User: The target is the molybdopterin synthase sulfur carrier subunit from Alphaproteobacteria.

Target sequence (residues unprefixed): MKIFYFSWVREKVGISNEDFSLPQHVTNIEQLAKFLQSKGGGYSDAFADLSVIKAAVNREHVKLDCAISENDEVAFFPPVTGG

Starting antibody Fv (heavy H:, light L:, each numbered sequentially): VH: QVQLVQSGAEVKKPGSSVKVSCKASGGSFSDYEYGWVRQAPGQGLEWVGSVHPRYGIPNYARKFQGRVTITADKSSNIAYMELTSLRFEDTAVYYCARAQYLFLKKGKWAMEYLMDVWGQGTTVTVSS VL: QSALTQPPSASGSPGQSVTISCTGTYNDVEIEIVFSWYQQHAGKVPKLMIFEDSKRPSGVPDRFSGSKSGNTASLTVSGLQAEDEADYYCSSEGDGYYGAVFGGGTKLTVL

In silico complex, binder last:
């Protein structure tokens, strides 16, 4: 899986993207965000409040309950206008 | 039609604070961000920061971190920018703008921050 | 982008075409760099002219066109008119933070 970070999410995490091995029990965006938050440091800061985090899967804007798999591209970013 | 009307000109002493207001009409206040851009005399545009009224989370340019506070009052449709510890170089026109952070459908990942509606500007003069 | 570089001035005669460049420093093979352009007449408020590299808001004449190659955006003003005399700013998302970065501006003079 490849994960991208934009704007202040990128600044807090400290990198623009990473290759990520998806744990078997992480199956949606919310679970992925909480897993990333648990890494500490900049990740904990970036993912502290999921209500201000938006996501996309394979370049489509999604909700936090969207299912994910190992071959997906995922992005995290601030709230957007119009989707 | 969205319109942004800003508070009047301010003359301030060094070390004081200024609070500029920006009233939005004709649109959905909580669906957009409100950004602040300043322009010193004879200089270019400089982004100061923004707030999203729905989420209440401001963002500040690093240069202004610690001196600026940007807020929004959803009940009155007014955005505010307060700048503290004023210096002579803070003399500028301060614009508010309705801002959008857009996710773009392109061949690569793409996002854009743009400001499509601008207030008339508020002149802040810092003078002793 | 941490910085956007524009020429400080440009000029042309009525009816000519003028192109203003804007070059950023950020480049990523996975992320597309997107530019916008603002026009500001002397003593007036800025106005959005181009977004998403080449799109025009409603009311902007089609003689204003935008393009991009790599990290360099271009604003072309064709059929130059006296009222096009203004300052032009490119803008892009700031590197590693939220919000906009502006170029230094280009003063377009119509002779």

All structures and binding outcomes here come from computed predictions of the interface, not from measurements.

In CDR-H3, H:Y101 rests against target S7 and P78 and hydrogen-bonds backbone to backbone with T81. What does H:Y101->W do?

Advisor: Predicted affinity decreases. The variant has no reliable placement on the target, so any explanation is tentative, but the larger indole may not fit between these target loops.

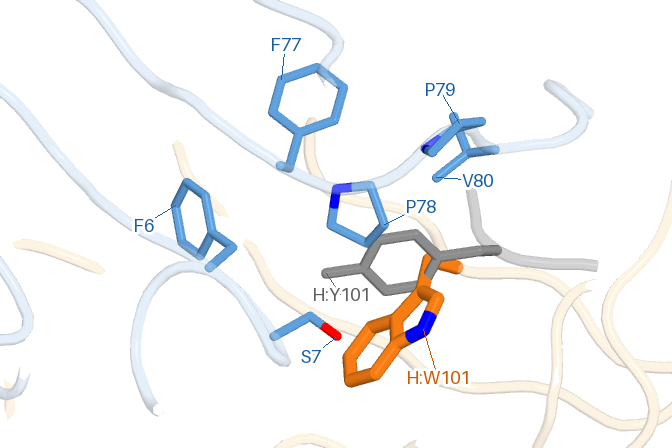
H:Y101->W near target S7 and P78, with the old side chain gray, the new one orange and target residues blue. Throughout, dashed lines are the polar contacts of just the one model drawn; the discussion ignores those that don't recur across predictions.

User: H:K106, also in CDR-H3, only grazes R59. What about H:K106->P?

Advisor: This is predicted to be damaging. Proline makes no lasting contact, H:K105 loses its salt bridge to E60, and H:Y32 and H:Q100 leave T81, although contacts form with G82 and H61. Its rigid backbone may reshape the loop.

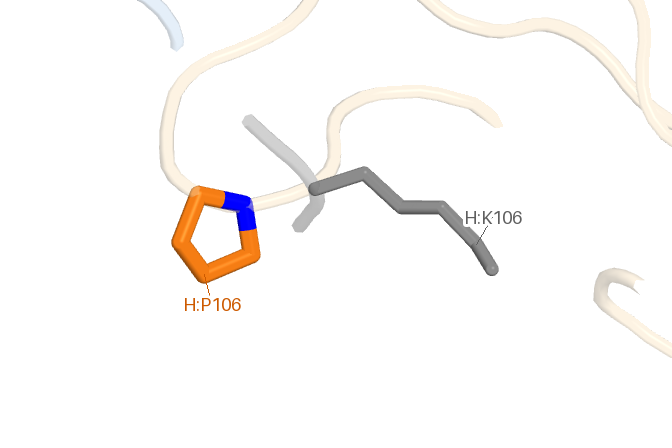
H:K106->P, with no target residue near enough to draw.

User: Back at H:Y101, beside S7 and P78, how does H:Y101->Q fare?

Advisor: It scores below the reference. Glutamine hydrogen-bonds to S7 but loses P78 and the backbone bond to T81. The antibody shifts, and H:F103 leaves A56 and R59. A flexible polar side chain probably cannot replace the ring's support.

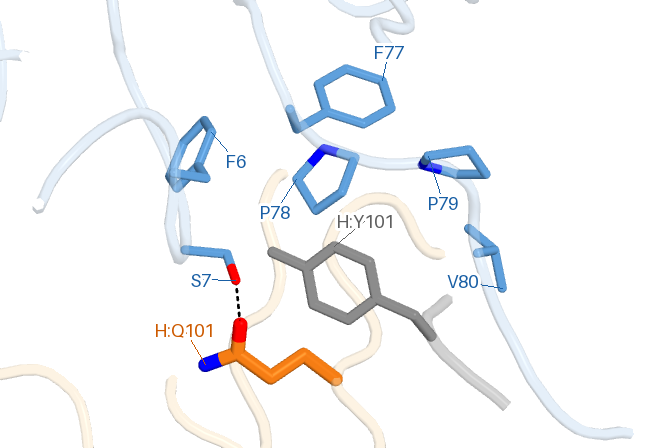
H:Y101->Q near target S7 and P78.

User: H:D31 in CDR-H1 just brushes T81. What happens with H:D31->M?

Advisor: Predicted binding is weaker, and the arrangement of the complex becomes uncertain. Aspartate's marginal contact does not explain this.

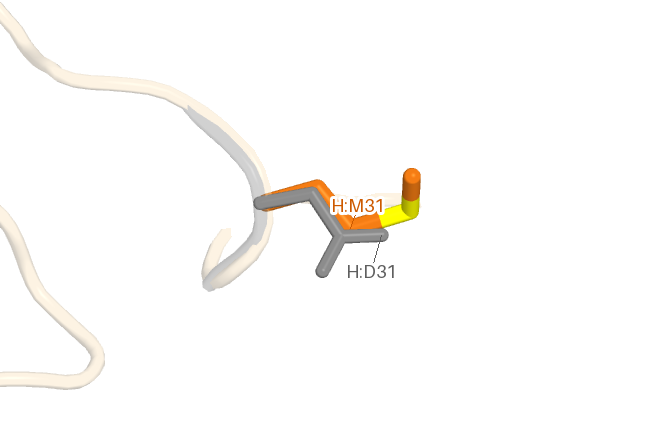
H:D31->M overlaid on the reference pose, with no target residue close enough to show.

User: Nearby, H:E33 has no consistent target contact. And H:E33->Y?

Advisor: Predicted affinity increases, making this variant the reference. Tyrosine lies against P79 and T81 and hydrogen-bonds to the P79 backbone. H:Y32 and H:Q100 release T81, while other contacts form, including H:F103 with H61. The ring probably supplies both surface contact and a well-placed hydroxyl.

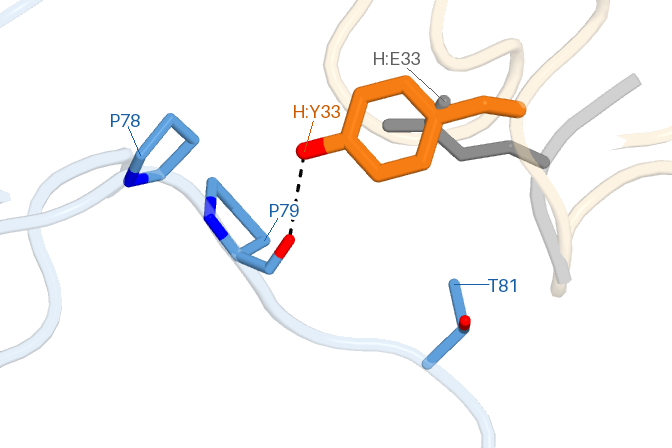
H:E33->Y beside target P78, P79 and T81.

User: H:M111 in CDR-H3 sits against F6 and F77 on the target's strands. What does H:M111->L do?

Advisor: The variant scores below the reference. Leucine touches the same residues, so the contacts leave this unexplained. Unbranched methionine may simply conform better to the rings.

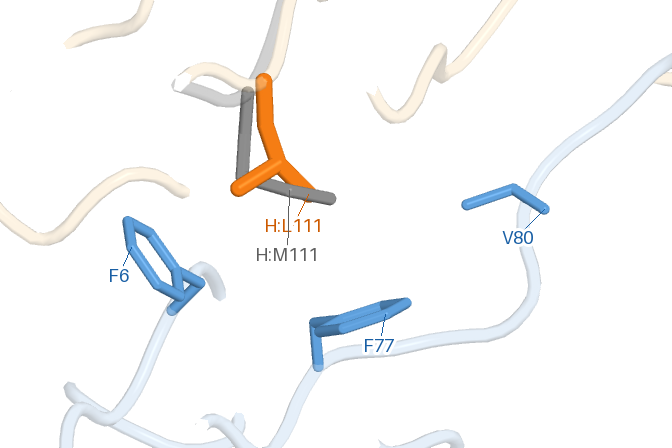
H:M111->L near target F6, F77 and V80.

User: H:Y101 now touches S7, P78 and V80, with backbone bonding to T81. What about H:Y101->V?

Advisor: Predicted binding is much weaker. Valine keeps V80 and the T81 bonds but loses S7 and P78, and H:F103 moves from A56 and R59 to F6. Backbone bonding apparently cannot compensate for the missing ring.

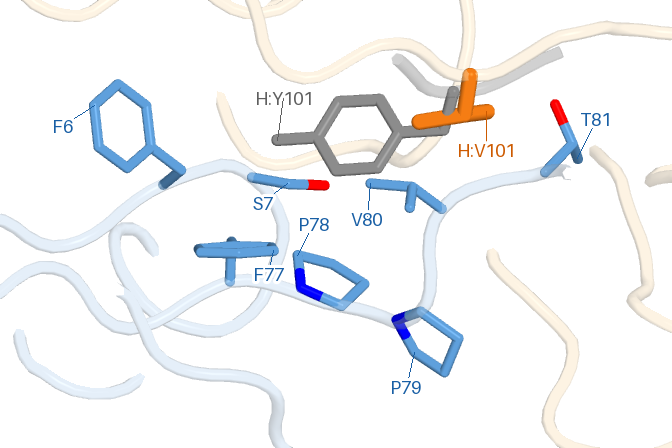
H:Y101->V near target S7, P78, V80 and T81.

User: H:Y33 contacts P79 and T81 and bonds to the P79 backbone. How does H:Y33->F compare?

Advisor: Predicted affinity decreases sharply. Phenylalanine only skims those residues, and the hydrogen bond disappears. H:Y32 and H:Q100 return to T81, but H:G107 loses its bond to R59. Since only the hydroxyl is removed, it likely anchors the ring.

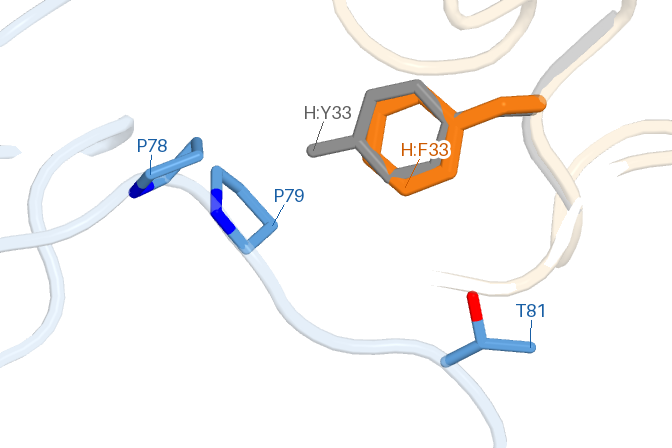
H:Y33->F beside target P79 and T81.

User: L:Y97 in CDR-L3 makes no stable target contact. What does L:Y97->F do?

Advisor: It is predicted to be advantageous and joins H:Y33 in the reference. Phenylalanine meets F6, and L:G96 gains a backbone-to-backbone bond with S7, although H:W109 releases E73 and H:N59 leaves W8. Without a hydroxyl to accommodate, the ring may settle more easily against nonpolar F6.

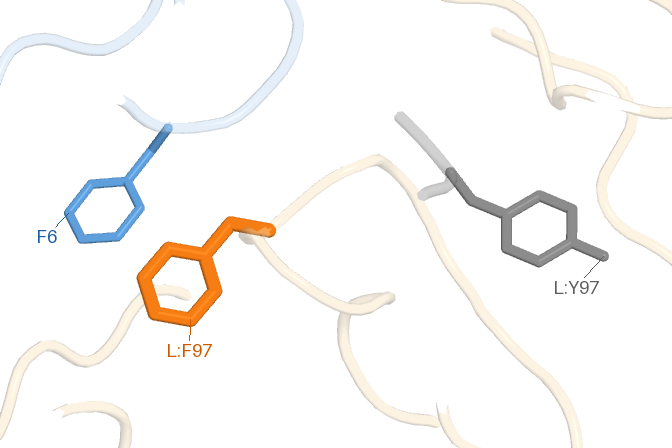
L:Y97->F by target F6, with the earlier binder overlaid on the new pose.

User: H:W109 in CDR-H3 spans F4, F6, A56, R59, V74 and A75. What about H:W109->F?

Advisor: This variant scores far below the reference. Phenylalanine keeps much of the patch and touches E73, but loses A56 and V74. The L:E30 salt bridge to R59 and the L:G96 bond to S7 also go. The smaller ring probably underfills this broad, largely hydrophobic surface.

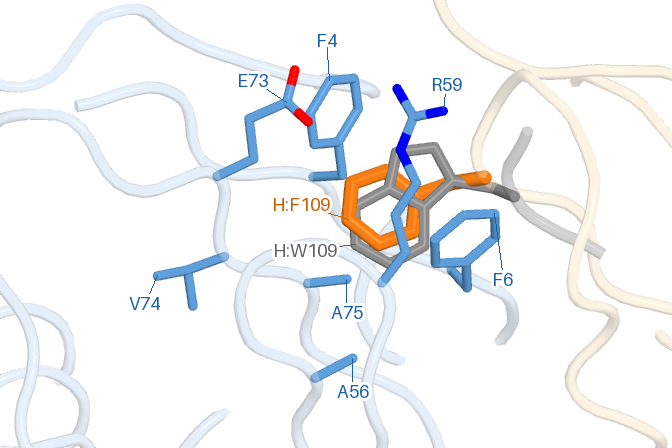
H:W109->F among target F4, F6, A56, R59 and V74.

User: H:L102 in CDR-H3 is only lightly in contact with T81. And H:L102->P?

Advisor: The mutation is predicted to be severely damaging. Proline still brushes T81, but its neighbors rearrange: H:Y101 leaves V80 and bonds to S7, while H:F103 leaves R59 and E60. Constraining the backbone between these aromatics probably misplaces both.

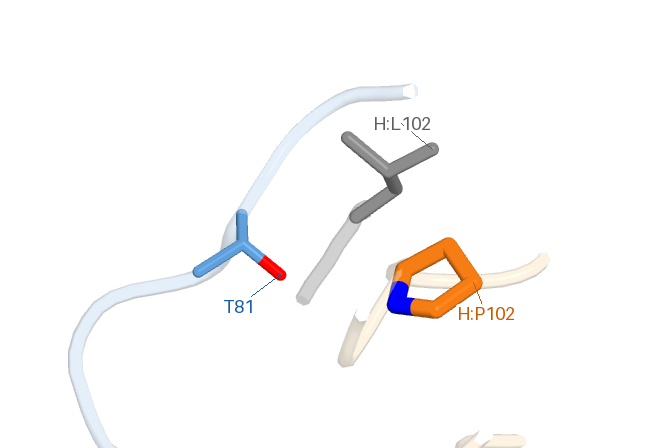
H:L102->P beside target T81.

User: In the current reference, H:Y101 lies against P78 and V80 and keeps its backbone bonds to T81. How does H:Y101->F fare?

Advisor: Predicted binding is stronger, and the mutation is carried forward. Phenylalanine preserves those contacts, while L:Y98 gains contact with W8. The contacts say little about why. Given the results for tryptophan, glutamine and valine, this nonpolar spot seems to suit a single ring without a hydroxyl.

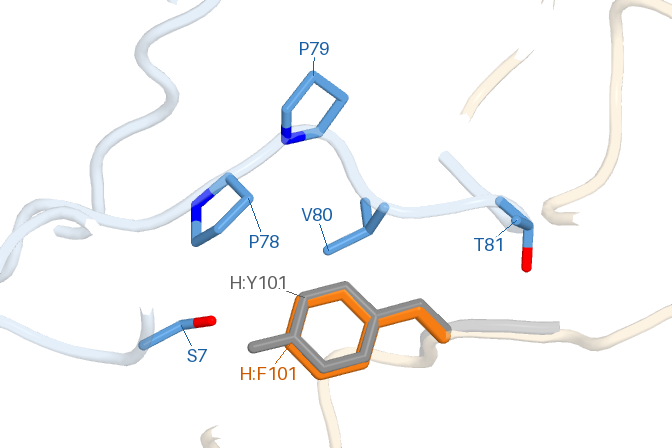
H:Y101->F near target P78, V80 and T81.

User: H:W109 still covers F4, F6, A56, R59, V74 and A75. What does H:W109->F do in this new reference?

Advisor: Predicted affinity decreases, though less steeply than before. Phenylalanine again misses A56 and V74, which suggests that the indole's extra reach matters in both backgrounds.

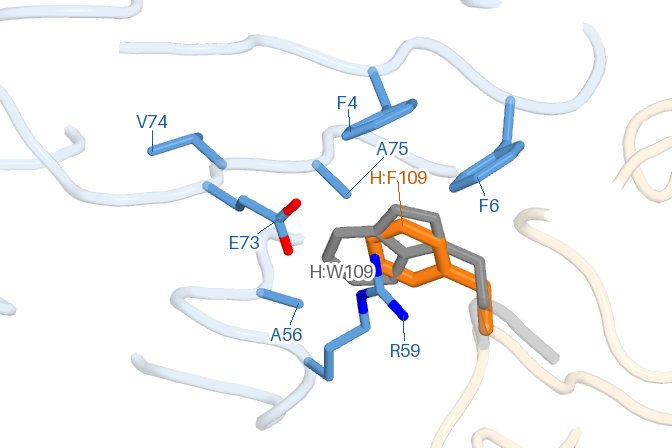
H:W109->F in the updated reference, near target F4, F6, A56 and V74.

User: On that same patch, what about H:W109->N?

Advisor: Predicted binding is far weaker. Asparagine retains F4 and F6 and hydrogen-bonds to E73, but gives up A56, R59, V74 and A75. The L:E30 salt bridge to R59 breaks too. A polar bond apparently cannot repay so much lost coverage.

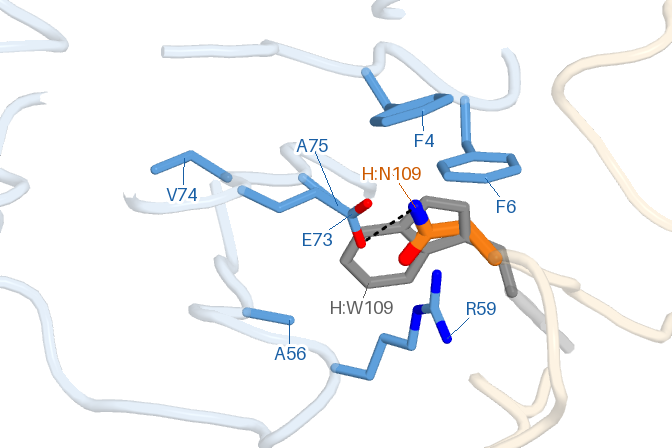
H:W109->N near target F4, F6 and E73.

User: H:D31 still just brushes T81. What happens with H:D31->E?

Advisor: It is predicted to be tolerated, leaving the reference unchanged. Glutamate is equally peripheral to T81. Together with the methionine result, this may mean that retaining an acidic or polar group matters more than its exact length.

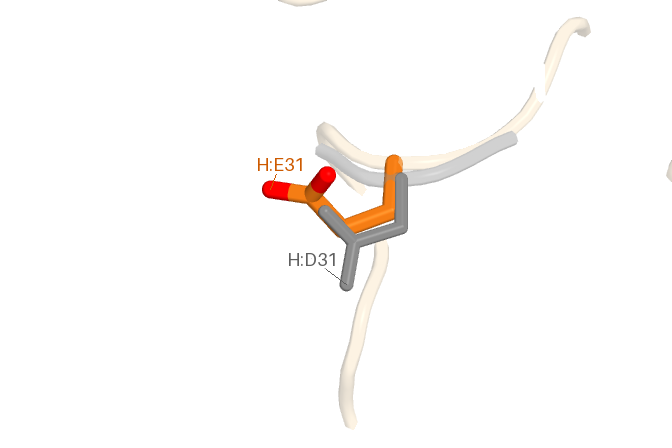
H:D31->E, with no target residue within drawing range.

User: L:Y26 in CDR-L1 now only grazes R10, on a target helix. And L:Y26->F?

Advisor: Predicted affinity is essentially unchanged, so the reference keeps tyrosine. Phenylalanine has no persistent contact, while L:D28 forms a salt bridge with R10. The hydroxyl seems dispensable, or the bridge offsets its loss.

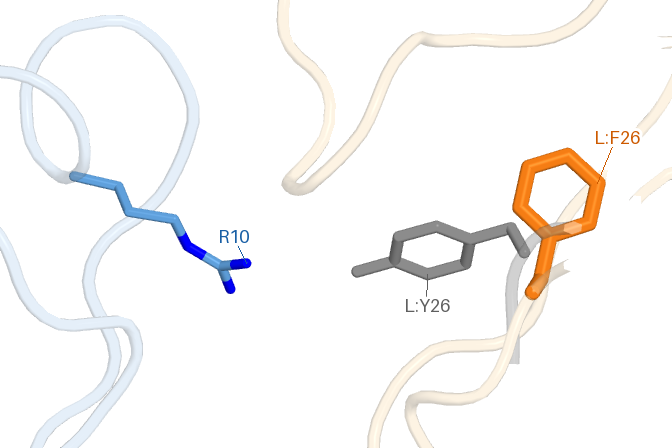
L:Y26->F near target R10.

User: L:V29, in the same loop, has no regular target contact. What does L:V29->D do?

Advisor: It scores about level with the reference and is not retained. Aspartate also finds no partner, so its charge probably has little influence on the interface.

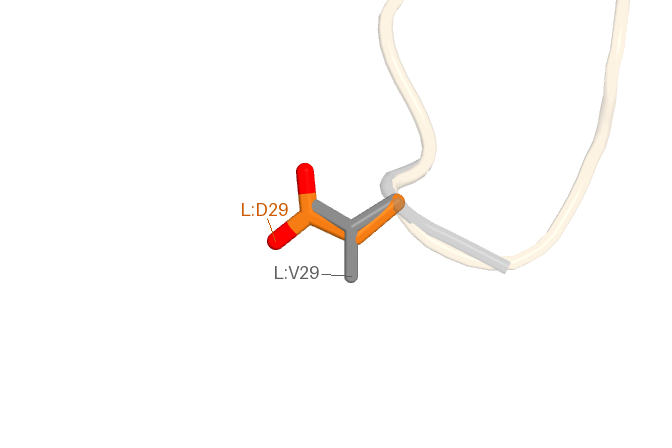
L:V29->D, with no target residue near enough to appear.

User: L:F97 rests on F6, and its backbone hydrogen-bonds to S7. What about L:F97->W?

Advisor: Predicted affinity decreases greatly. Tryptophan loses F6 and the S7 bond, making only glancing contact with S7 and E11, and H:G107 loses its bond to R59. Like tyrosine, it fails to settle on F6, suggesting room for only a plain phenyl ring.

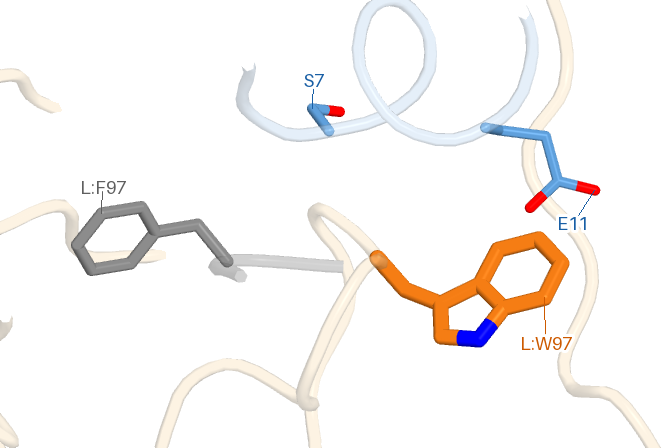
L:F97->W near target S7 and E11, with the earlier binder overlaid on the new pose.

User: Which design is best overall, and what does this target want?

Advisor: The best combines H:E33->Y, L:Y97->F and H:Y101->F. Its predicted binding is far stronger than the starting antibody's, and its interface is modelled with confidence.

Final sequences: VH: QVQLVQSGAEVKKPGSSVKVSCKASGGSFSDYYYGWVRQAPGQGLEWVGSVHPRYGIPNYARKFQGRVTITADKSSNIAYMELTSLRFEDTAVYYCARAQFLFLKKGKWAMEYLMDVWGQGTTVTVSS VL: QSALTQPPSASGSPGQSVTISCTGTYNDVEIEIVFSWYQQHAGKVPKLMIFEDSKRPSGVPDRFSGSKSGNTASLTVSGLQAEDEADYYCSSEGDGFYGAVFGGGTKLTVL

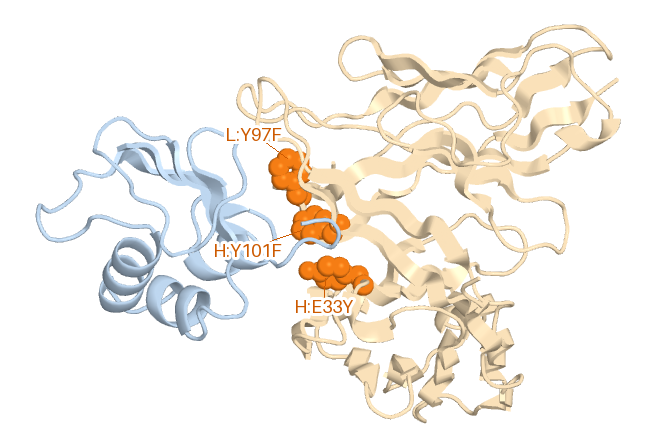
The final complex, with the target pale blue, the binder pale orange and side chains differing from the start as orange spheres.

The predictions favor hydrophobic side chains matched closely to each site. The strand surface around F4, F6, A56, V74 and A75 prefers the broad indole of H:W109, with methionine at H:111 against F77 and phenylalanine at L:97 against F6. The target's P78 to T81 loop prefers phenylalanine at H:101, whose backbone bonds to T81, and tyrosine at H:33, whose hydroxyl can reach the P79 backbone.

Around these, H:F103 covers A56, R59 to H61 and F77, CDR-L3 forms backbone bonds with S7, and salt bridges join H:R62 to E11, H:K105 to E60 and L:E30 to R59, though none of these is tested in isolation. L:26, L:29 and H:31 accept phenylalanine, aspartate and glutamate, respectively, without predicted gain.

The predictions argue against shrinking H:W109, removing the H:Y33 hydroxyl, placing tryptophan at H:101 or L:97, and replacing the H:101 ring with valine or glutamine. They also disfavor leucine at H:111, methionine at H:31, and proline at H:102 or H:106, where residues that scarcely meet the target may hold CDR-H3 in shape.